# A nanobody against a Bacillaceae calcium-binding protein

Target, a calcium-binding protein from Bacillaceae: MLNITKDLTDEFDIGRNWISIIQESVTFPFKAEVGDWQEWGSPVQEGDQVKVHRIDDFYDNLYGLIVNTRLGRKKYHLPLVDLEPIDLSKEQAAVIDDYKVWFSNR

Starting nanobody, numbered sequentially along the chain: EVQLVESGGGQVETGGSLRLSCQASGSLSSLLFVAWFRQRPGKEREFVATIEIRDGSTTYGSSVKGRFTISRDNAKSTVYLQMNSLKPEDTAVYYCYAFERFSVSWGQGTQVTVSS

In silico complex, binder last:
Amino acid sequence: MLNITKDLTDEFDIGRNWISIIQESVTFPFKAEVGDWQEWGSPVQEGDQVKVHRIDDFYDNLYGLIVNTRLGRKKYHLPLVDLEPIDLSKEQAAVIDDYKVWFSNR
Amino acid sequence: EVQLVESGGGQVETGGSLRLSCQASGSLSSLLFVAWFRQRPGKEREFVATIEIRDGSTTYGSSVKGRFTISRDNAKSTVYLQMNSLKPEDTAVYYCYAFERFSVSWGQGTQVTVSS
Repeated sequence: MLNITKDLTDEFDIGRNWISIIQESVTFPFKAEVGDWQEWGSPVQEGDQVKVHRIDDFYDNLYGLIVNTRLGRKKYHLPLVDLEPIDLSKEQAAVIDDYKVWFSNR
Repeated sequence: EVQLVESGGGQVETGGSLRLSCQASGSLSSLLFVAWFRQRPGKEREFVATIEIRDGSTTYGSSVKGRFTISRDNAKSTVYLQMNSLKPEDTAVYYCYAFERFSVSWGQGTQVTVSS
């Protein structure tokens, strides 16, 4: 049996499908904590709490989905994989986690 | 925040070619990736192509693969979209998009019109 979605299963098409899945499953805005990274002096630091307002309508092969966030009054665009939801239901947070697992193994 | 300026749009016959330019206000090396999007009349904005600044790897939307080529010139801080074998369906406003670690930038767009 041919998989008729095989030509549509490249990483970019799958990544864009995640946009729809998350938008349909997850309540926006939600709060998230910024995860660990190495960069000194950045305006966004590990442990900062951001409010995630929406996903950009774009998937990048290296950075994945980019989300629009706010830290206080400032707007930041961050990779979703760098954020840990803190005020979603366990079911909604699991959707974000499923995306991150897929992105890690892609 | 980087500023992006598109140019090179215009009117061309079916089968023709155009080259779009996206000039960034600073060095391309400060960006993580640059992409082209387009918005056809009455449609949502759609992905066209991306180039990763670190390694130069590229990705294309299925409707333009094989006809369009994204490239860059670091010395001119410019990303290009070479559009060949143009079709009326390629008529759209083309937008440049850049991701700079914590921010994104969009250009104002350049119109491409492909006449039959």

All structures and changes in binding described here are computed predictions, and none has been checked by measurement.

## The edges of CDR2 and CDR3

With the starting nanobody as the reference, the first variant changes CDR2 Thr59 to Gln. The threonine forms a hydrogen bond with target Asn61. Computed binding stays about level, so the reference stands. Glutamine rests against target Phe12 and Asn61 without that bond, perhaps trading one modest interaction for another.

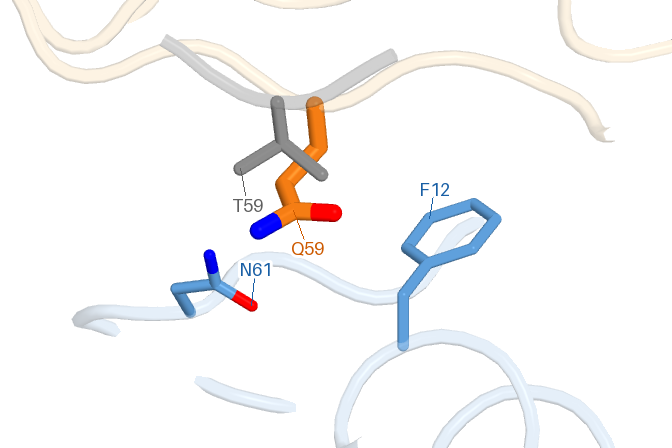
Thr59 to Gln beside target Phe12 and Asn61, with the old side chain in gray, the new one in orange and target residues in blue. Each close-up shows one of several predicted models, with close polar atoms joined by dashes; the text follows the consensus of the predictions, so the two can differ.

In CDR3, Ser103 only brushes target His77. Changing Ser103 to Asn has essentially no predicted effect, and serine stays. Asparagine is just as loosely engaged, which suggests a peripheral position. Binder Ala35 and Phe47 lose contact with target Phe58, at no evident cost.

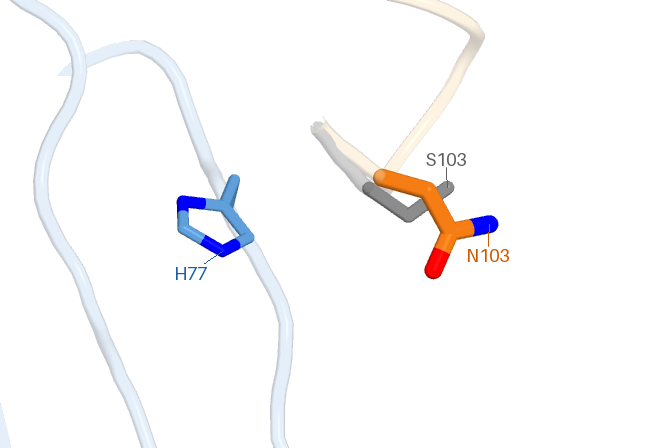
Ser103 to Asn next to target His77.

## The CDR3 tip and other hydrophobic contacts

This variant combines Leu32 to Phe, Glu52 to Tyr and Phe102 to Tyr. Leu32, in CDR1, lies against target Tyr63, while Glu52, in CDR2, touches target Leu62 and sits near the like-charged Asp60. Phe102, in CDR3, meets target Trp37, Ser42, Pro43, Val44, Tyr76 and Leu78, and its backbone hydrogen-bonds to that of target His77.

The combination is predicted to weaken binding and is dropped. It yields no reliable model of the complex. All three side chains grow, so crowding is plausible, but no single change can be blamed.

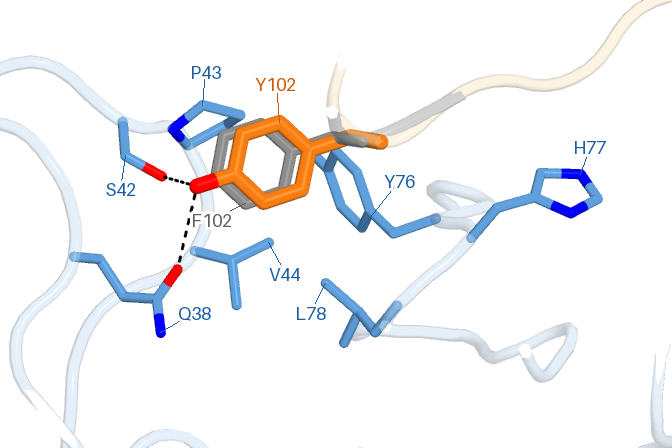
Phe102 to Tyr among target residues including Pro43, Val44, Tyr76 and His77.

Phe102 to Arg, made alone, replaces the ring that lies among target Trp37, Pro43, Val44, Tyr76 and Leu78. Computed binding goes down, and the reference is kept. The variant's placement is uncertain, but a long, charged side chain probably suits this largely nonpolar patch poorly.

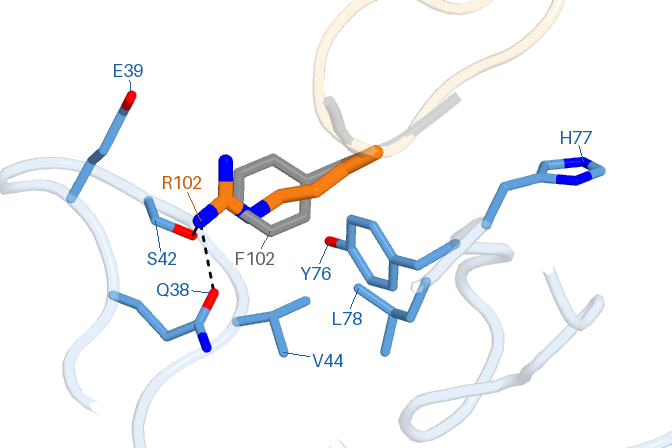
Phe102 to Arg near target Glu39, Val44, Tyr76 and Leu78.

Next come Phe33 to Tyr, Phe99 to Tyr and Phe102 to Ile. In CDR1, Phe33 contacts target Phe58, Asp60 and Tyr63. In CDR3, Phe99 contacts target Ile66, His77 and Pro79, and Phe102 occupies the patch around target Val44. The result is a predicted loss, and the set is discarded. Without a dependable binding geometry, the effect of the added hydroxyls cannot be separated from that of the branched isoleucine.

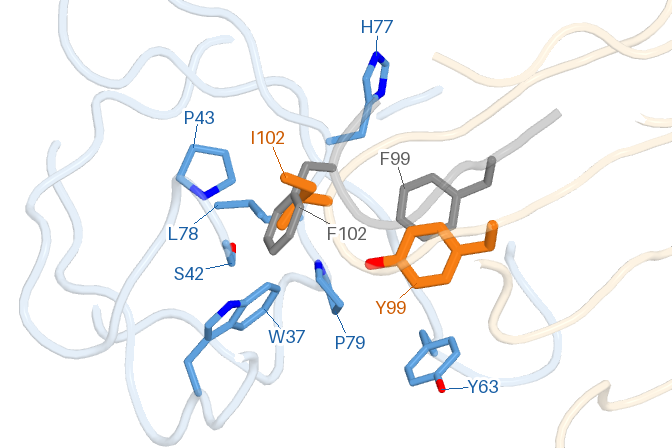
Phe102 to Ile and Phe99 to Tyr with target Trp37, Pro43, Tyr63, His77 and Pro79.

## CDR2 and the target loop around Asn61

Thr59 to Pro replaces the CDR2 side chain that hydrogen-bonds to target Asn61. The change is predicted to strengthen binding, and this variant becomes the reference. Proline gives up the bond and sits against Phe12 on a target helix. Glutamine reached that ring too with no predicted benefit, so the advantage may come from proline's compact shape or the way it stiffens the backbone.

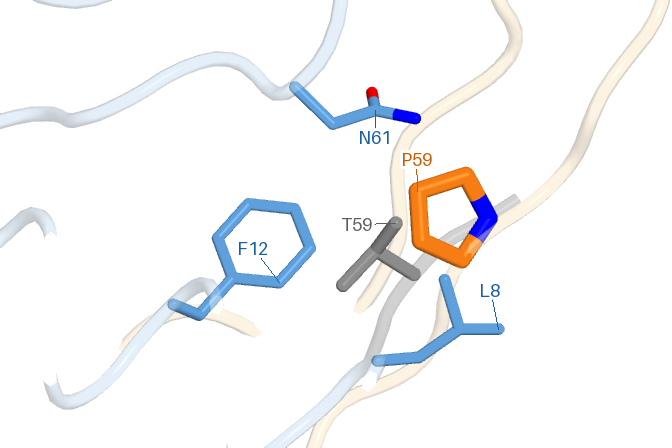
Thr59 to Pro with target Leu8, Phe12 and Asn61.

Asp55, also in CDR2, makes only glancing contact with target Leu62. Asp55 to Leu brings a large predicted loss and is not kept. No trustworthy complex emerges, and so faint an original contact does not explain the result. Aspartate often stabilizes tight turns, so it may be supporting the binder's own loop.

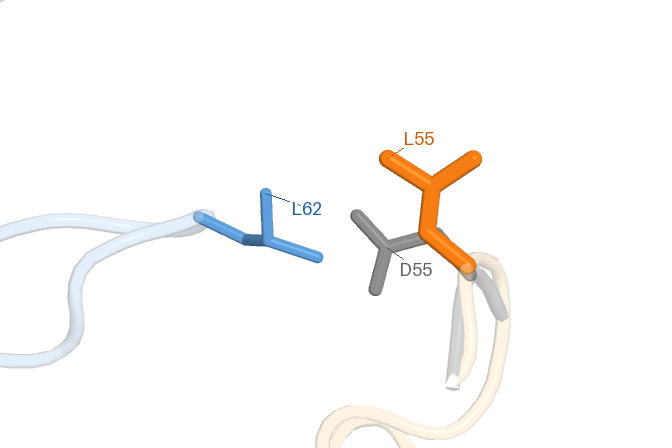
Asp55 to Leu near target Leu62, with the variant overlaid on the reference pose.

Leu32 to His, Phe33 to Leu and Pro59 to Leu are made together. In the reference, Leu32 touches target Tyr63, Phe33 touches target Phe58, Asp60 and Tyr63, and Pro59 touches target Phe12. The calculation strongly disfavors the variant, leaving the reference in place. Its position on the target is unresolved, and the cause could lie in CDR1, in the removal of the proline, or in both.

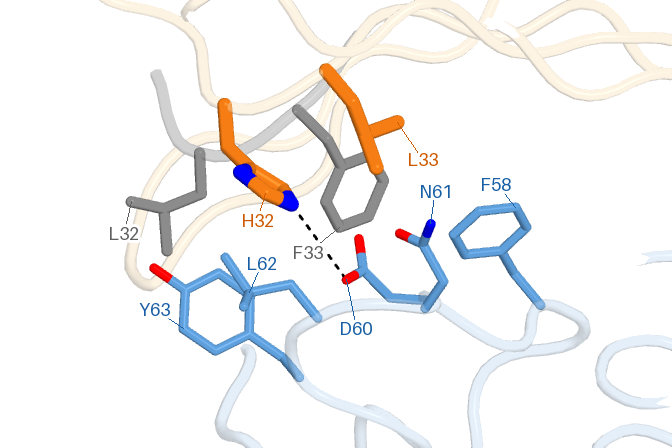
Phe33 to Leu and Leu32 to His along target Phe58, Asp60, Asn61, Leu62 and Tyr63.

Arg54 to Ser shortens a CDR2 residue that donates a hydrogen bond to target Tyr63. Predicted binding hardly moves, and arginine is retained. Serine merely grazes target Leu62 and Tyr63. The lost bond seems to be worth little, as is common where water can take over as a partner.

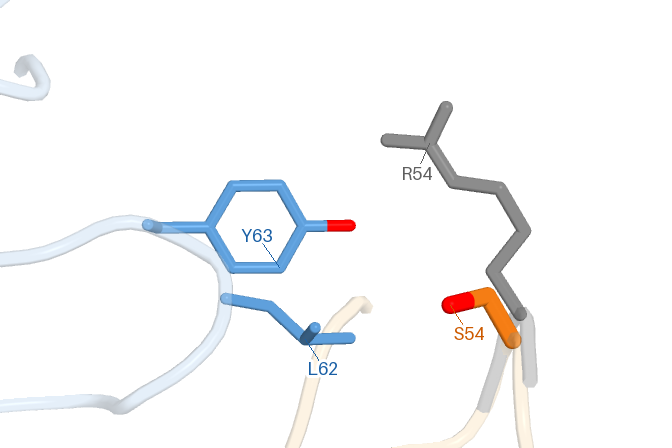
Arg54 to Ser beside target Leu62 and Tyr63.

Glu52 to Met removes the negative charge near target Asp60, at a position that also contacts target Leu62. Computed binding falls sharply, and glutamate stays. The variant has no well-defined pose. Relieving an apparent repulsion is evidently not enough here, and the contacts do not show what is lost.

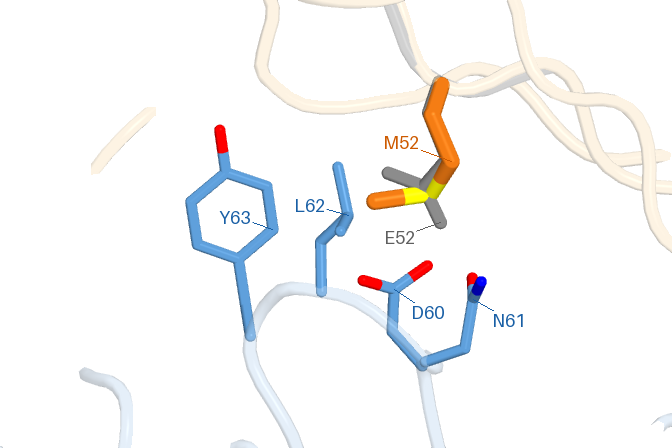
Glu52 to Met near target Asp60, Asn61, Leu62 and Tyr63, with the variant overlaid on the reference pose.

Another variant joins Arg54 to Pro, Asp55 to Ser and Phe99 to Leu. Arg54 hydrogen-bonds to target Tyr63, Asp55 skims target Leu62, and Phe99 lies on target Ile66 and His77. The predicted effect is strongly negative, so none is adopted. The complex cannot be modelled with confidence. A distorted CDR2 turn and a smaller hydrophobic contact at 99 are both possible causes.

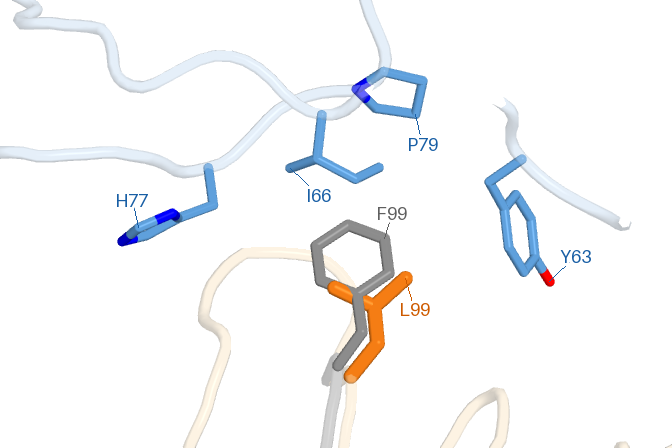
Phe99 to Leu facing target Tyr63, Ile66, His77 and Pro79.

## CDR3, CDR2 and their target surfaces

Phe102 to Pro places a small, rigid residue at the CDR3 tip. In the current reference, the phenylalanine touches target Ser42, Pro43, Val44, Tyr76 and Leu78 and shares a backbone hydrogen bond with target His77. Computed binding goes up, and the new reference carries both Pro59 and Pro102.

Proline keeps the backbone bond and the contacts with target Pro43, Val44 and Tyr76. Next door, binder Arg101 stops leaning on target Glu39, comes to lie on Pro79 and gains a salt bridge to Asp82. Proline probably holds the loop in a useful shape while remaining nonpolar, neither of which arginine at 102 would do.

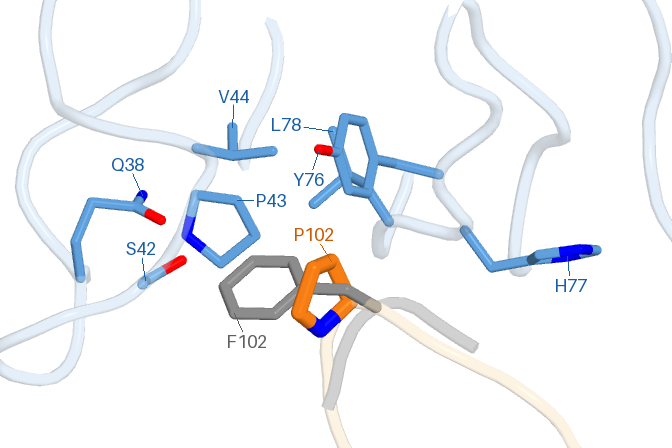
Phe102 to Pro among target residues including Pro43, Val44, Tyr76 and His77.

Tyr97 to His alters the base of CDR3. In this reference the tyrosine only just reaches target Asp56, although in the starting model it hydrogen-bonded to that residue and touched target Phe58. The change is predicted to weaken binding greatly and is set aside. No credible pose is obtained. The faint reference contact cannot account for this, though the larger ring may help cover target Phe58 or brace CDR3.

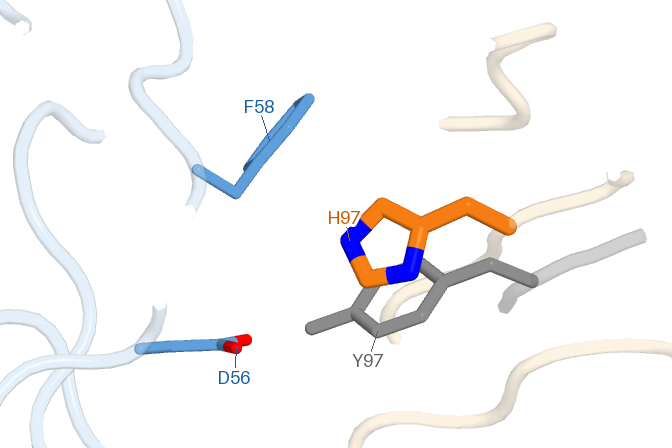
Tyr97 to His near target Asp56 and Phe58.

Ser57 to Gly removes a CDR2 side chain in marginal contact with target Asn61. The calculation disfavors it, and serine remains. Glycine makes no consistent contact with the target, and its extra backbone freedom may also loosen the loop.

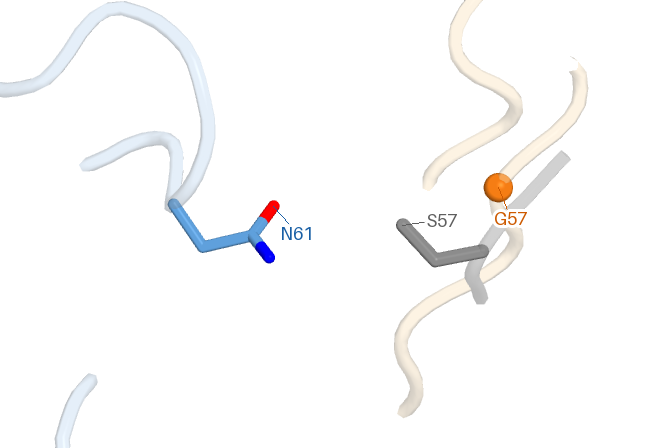
Ser57 to Gly beside target Asn61.

Glu52 to Gln keeps the side chain's shape while removing its charge. The glutamate now touches target Asn61 and Leu62 and is still close to Asp60. A large predicted loss follows, and the reference is unchanged. As with methionine, the binder finds no convincing placement. With the surrounding residues as they are, neither neutral replacement is tolerated, for reasons the contacts do not reveal.

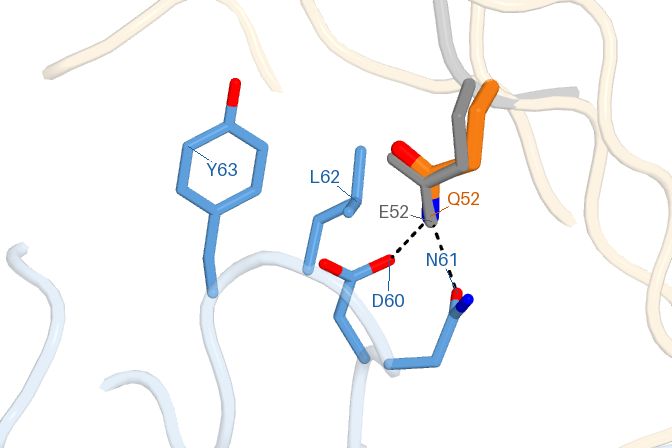
Glu52 to Gln with target Asp60, Asn61, Leu62 and Tyr63.

Phe99 to Tyr, this time alone, adds a hydroxyl to the ring that meets target Ile66, His77 and Pro79. The predicted effect is negative, so phenylalanine is kept. Tyrosine still touches Ile66 and His77 and hydrogen-bonds to the His77 backbone, but it loses Pro79. Binder Phe33 also gains contact with target Ile66. The new bond may not repay the cost of shedding water from the hydroxyl and shifting the ring.

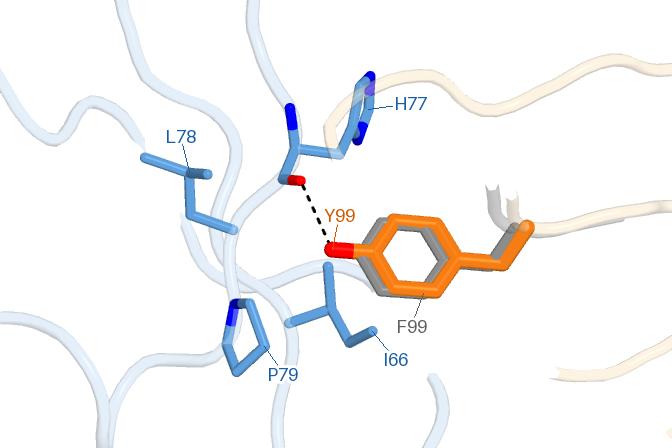
Phe99 to Tyr against target Ile66, His77, Leu78 and Pro79.

Pro59 to Phe introduces a large aromatic side chain where proline, in this reference, lightly touches target Asn61. Computed binding drops steeply, and proline stays. No reliable pose is found. The bulky ring may not fit between the target's helix and loop, and any backbone restraint from proline is gone.

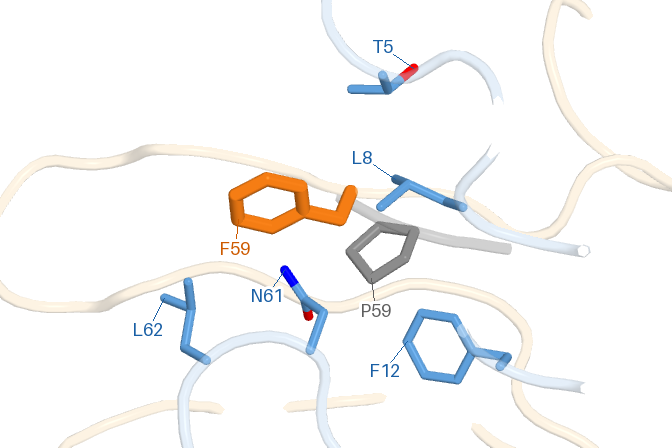
Pro59 to Phe near target Thr5, Leu8, Phe12, Asn61 and Leu62.

## CDR1 and target Asp60

Phe33 to Ser, Glu52 to Gln and Phe99 to Tyr are combined. Phe33 covers target Phe58, Asp60 and Tyr63. Glu52 sits by target Asp60, Asn61 and Leu62, and Phe99 rests on target Ile66, His77 and Pro79. The variant is predicted to weaken binding and is not carried forward.

Ser33 hydrogen-bonds to target Asp60, while Gln52 bonds to Asn61 and touches Leu62. Tyr99 again bonds to the target His77 backbone and loses Pro79, and binder Pro102 loses target Val44. The predicted loss is milder than with Gln52 alone, suggesting that the other changes help accommodate glutamine. Tyr99, disfavored by itself, may still carry a cost.

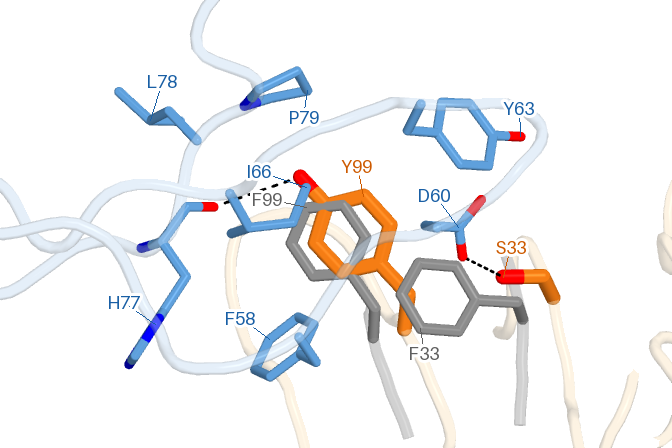
Phe99 to Tyr and Phe33 to Ser with target Phe58, Asp60, Tyr63, Ile66 and His77.

A related variant combines Leu32 to Ser, Phe33 to Ser and Glu52 to Gln. Leu32 lies against target Tyr63, Phe33 against target Phe58, Asp60 and Tyr63, and Glu52 beside target Asp60, Asn61 and Leu62. The outcome is a large predicted gain, and this becomes the reference.

Both serines hydrogen-bond to target Asp60, with Ser32 still touching Tyr63 and Ser33 still touching Phe58. Gln52 rests on target Asp60 and Asn61 and bonds to the Asn61 backbone. Binder Phe47 gains contact with target Arg16, and binder Thr50 with target Phe12 and Phe58. In CDR3, Phe99 lets go of target Pro79, and Pro102 of target Pro43.

The likely explanation is cooperative: target Asp60 exchanges a covering ring and a nearby negative charge for hydrogen-bond donors, and the smaller side chains may let the binder settle closer. No one change can take the credit. Even the comparison with the preceding variant involves differences at both 32 and 99.

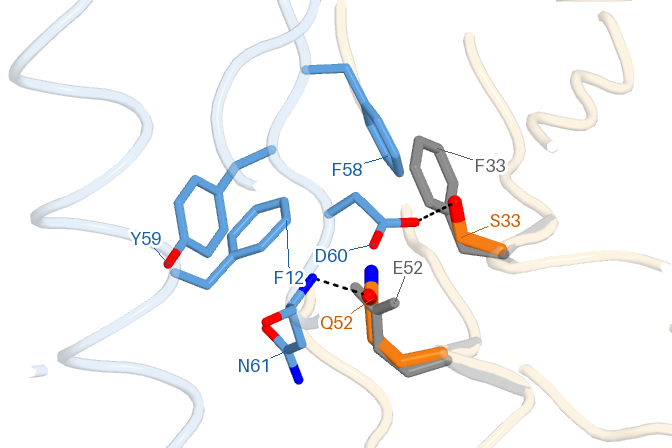
Glu52 to Gln and Phe33 to Ser with target Phe12, Phe58, Tyr59, Asp60 and Asn61, the earlier binder overlaid on the variant's pose.

## The whole interface

The best design overall carries Ser32, Ser33, Gln52, Pro59 and Pro102. Its interface is modelled with confidence, and it is predicted to bind far more strongly than the starting nanobody.

Final sequence: EVQLVESGGGQVETGGSLRLSCQASGSLSSLSSVAWFRQRPGKEREFVATIQIRDGSTPYGSSVKGRFTISRDNAKSTVYLQMNSLKPEDTAVYYCYAFERPSVSWGQGTQVTVSS

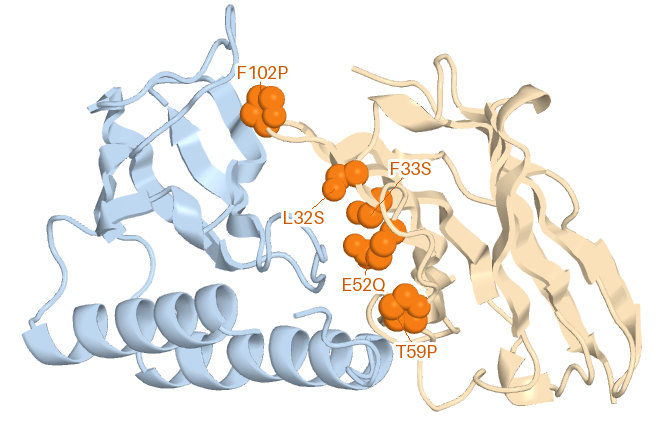
The final complex, with the target in pale blue, the binder in pale orange and the side chains that differ from the start as orange spheres.

The predictions favor a binder that covers the target's Phe58 with nonpolar surface and offers polar partners to the nearby Asp60 and Asn61. Binder Ala35, Phe37, Phe47, Thr50 and Tyr97 surround Phe58, and of these only Tyr97 was varied, with histidine strongly disfavored. Ser32 and Ser33 engage target Asp60, while Gln52, Asp55 and Ser57 hydrogen-bond to target Asn61. The two CDR1 serines and Gln52 are best treated as a set, since glutamine alone is a large predicted loss. Near target Phe12, compact proline is preferred at binder position 59.

In CDR3, the calculations prefer phenylalanine at 99, against target Tyr63, Ile66 and His77, and proline at 102, touching target Tyr76 and bonded to the His77 backbone. Between them, Arg101 supplies a positive charge for target Glu39 and Asp82, though it was never varied. Positions 54 and 103 tolerate the small polar replacements tried.

The predictions argue against arginine at 102, tyrosine at 99, phenylalanine at 59, leucine at 55, glycine at 57, and removing the charge at 52 without also reshaping its surroundings.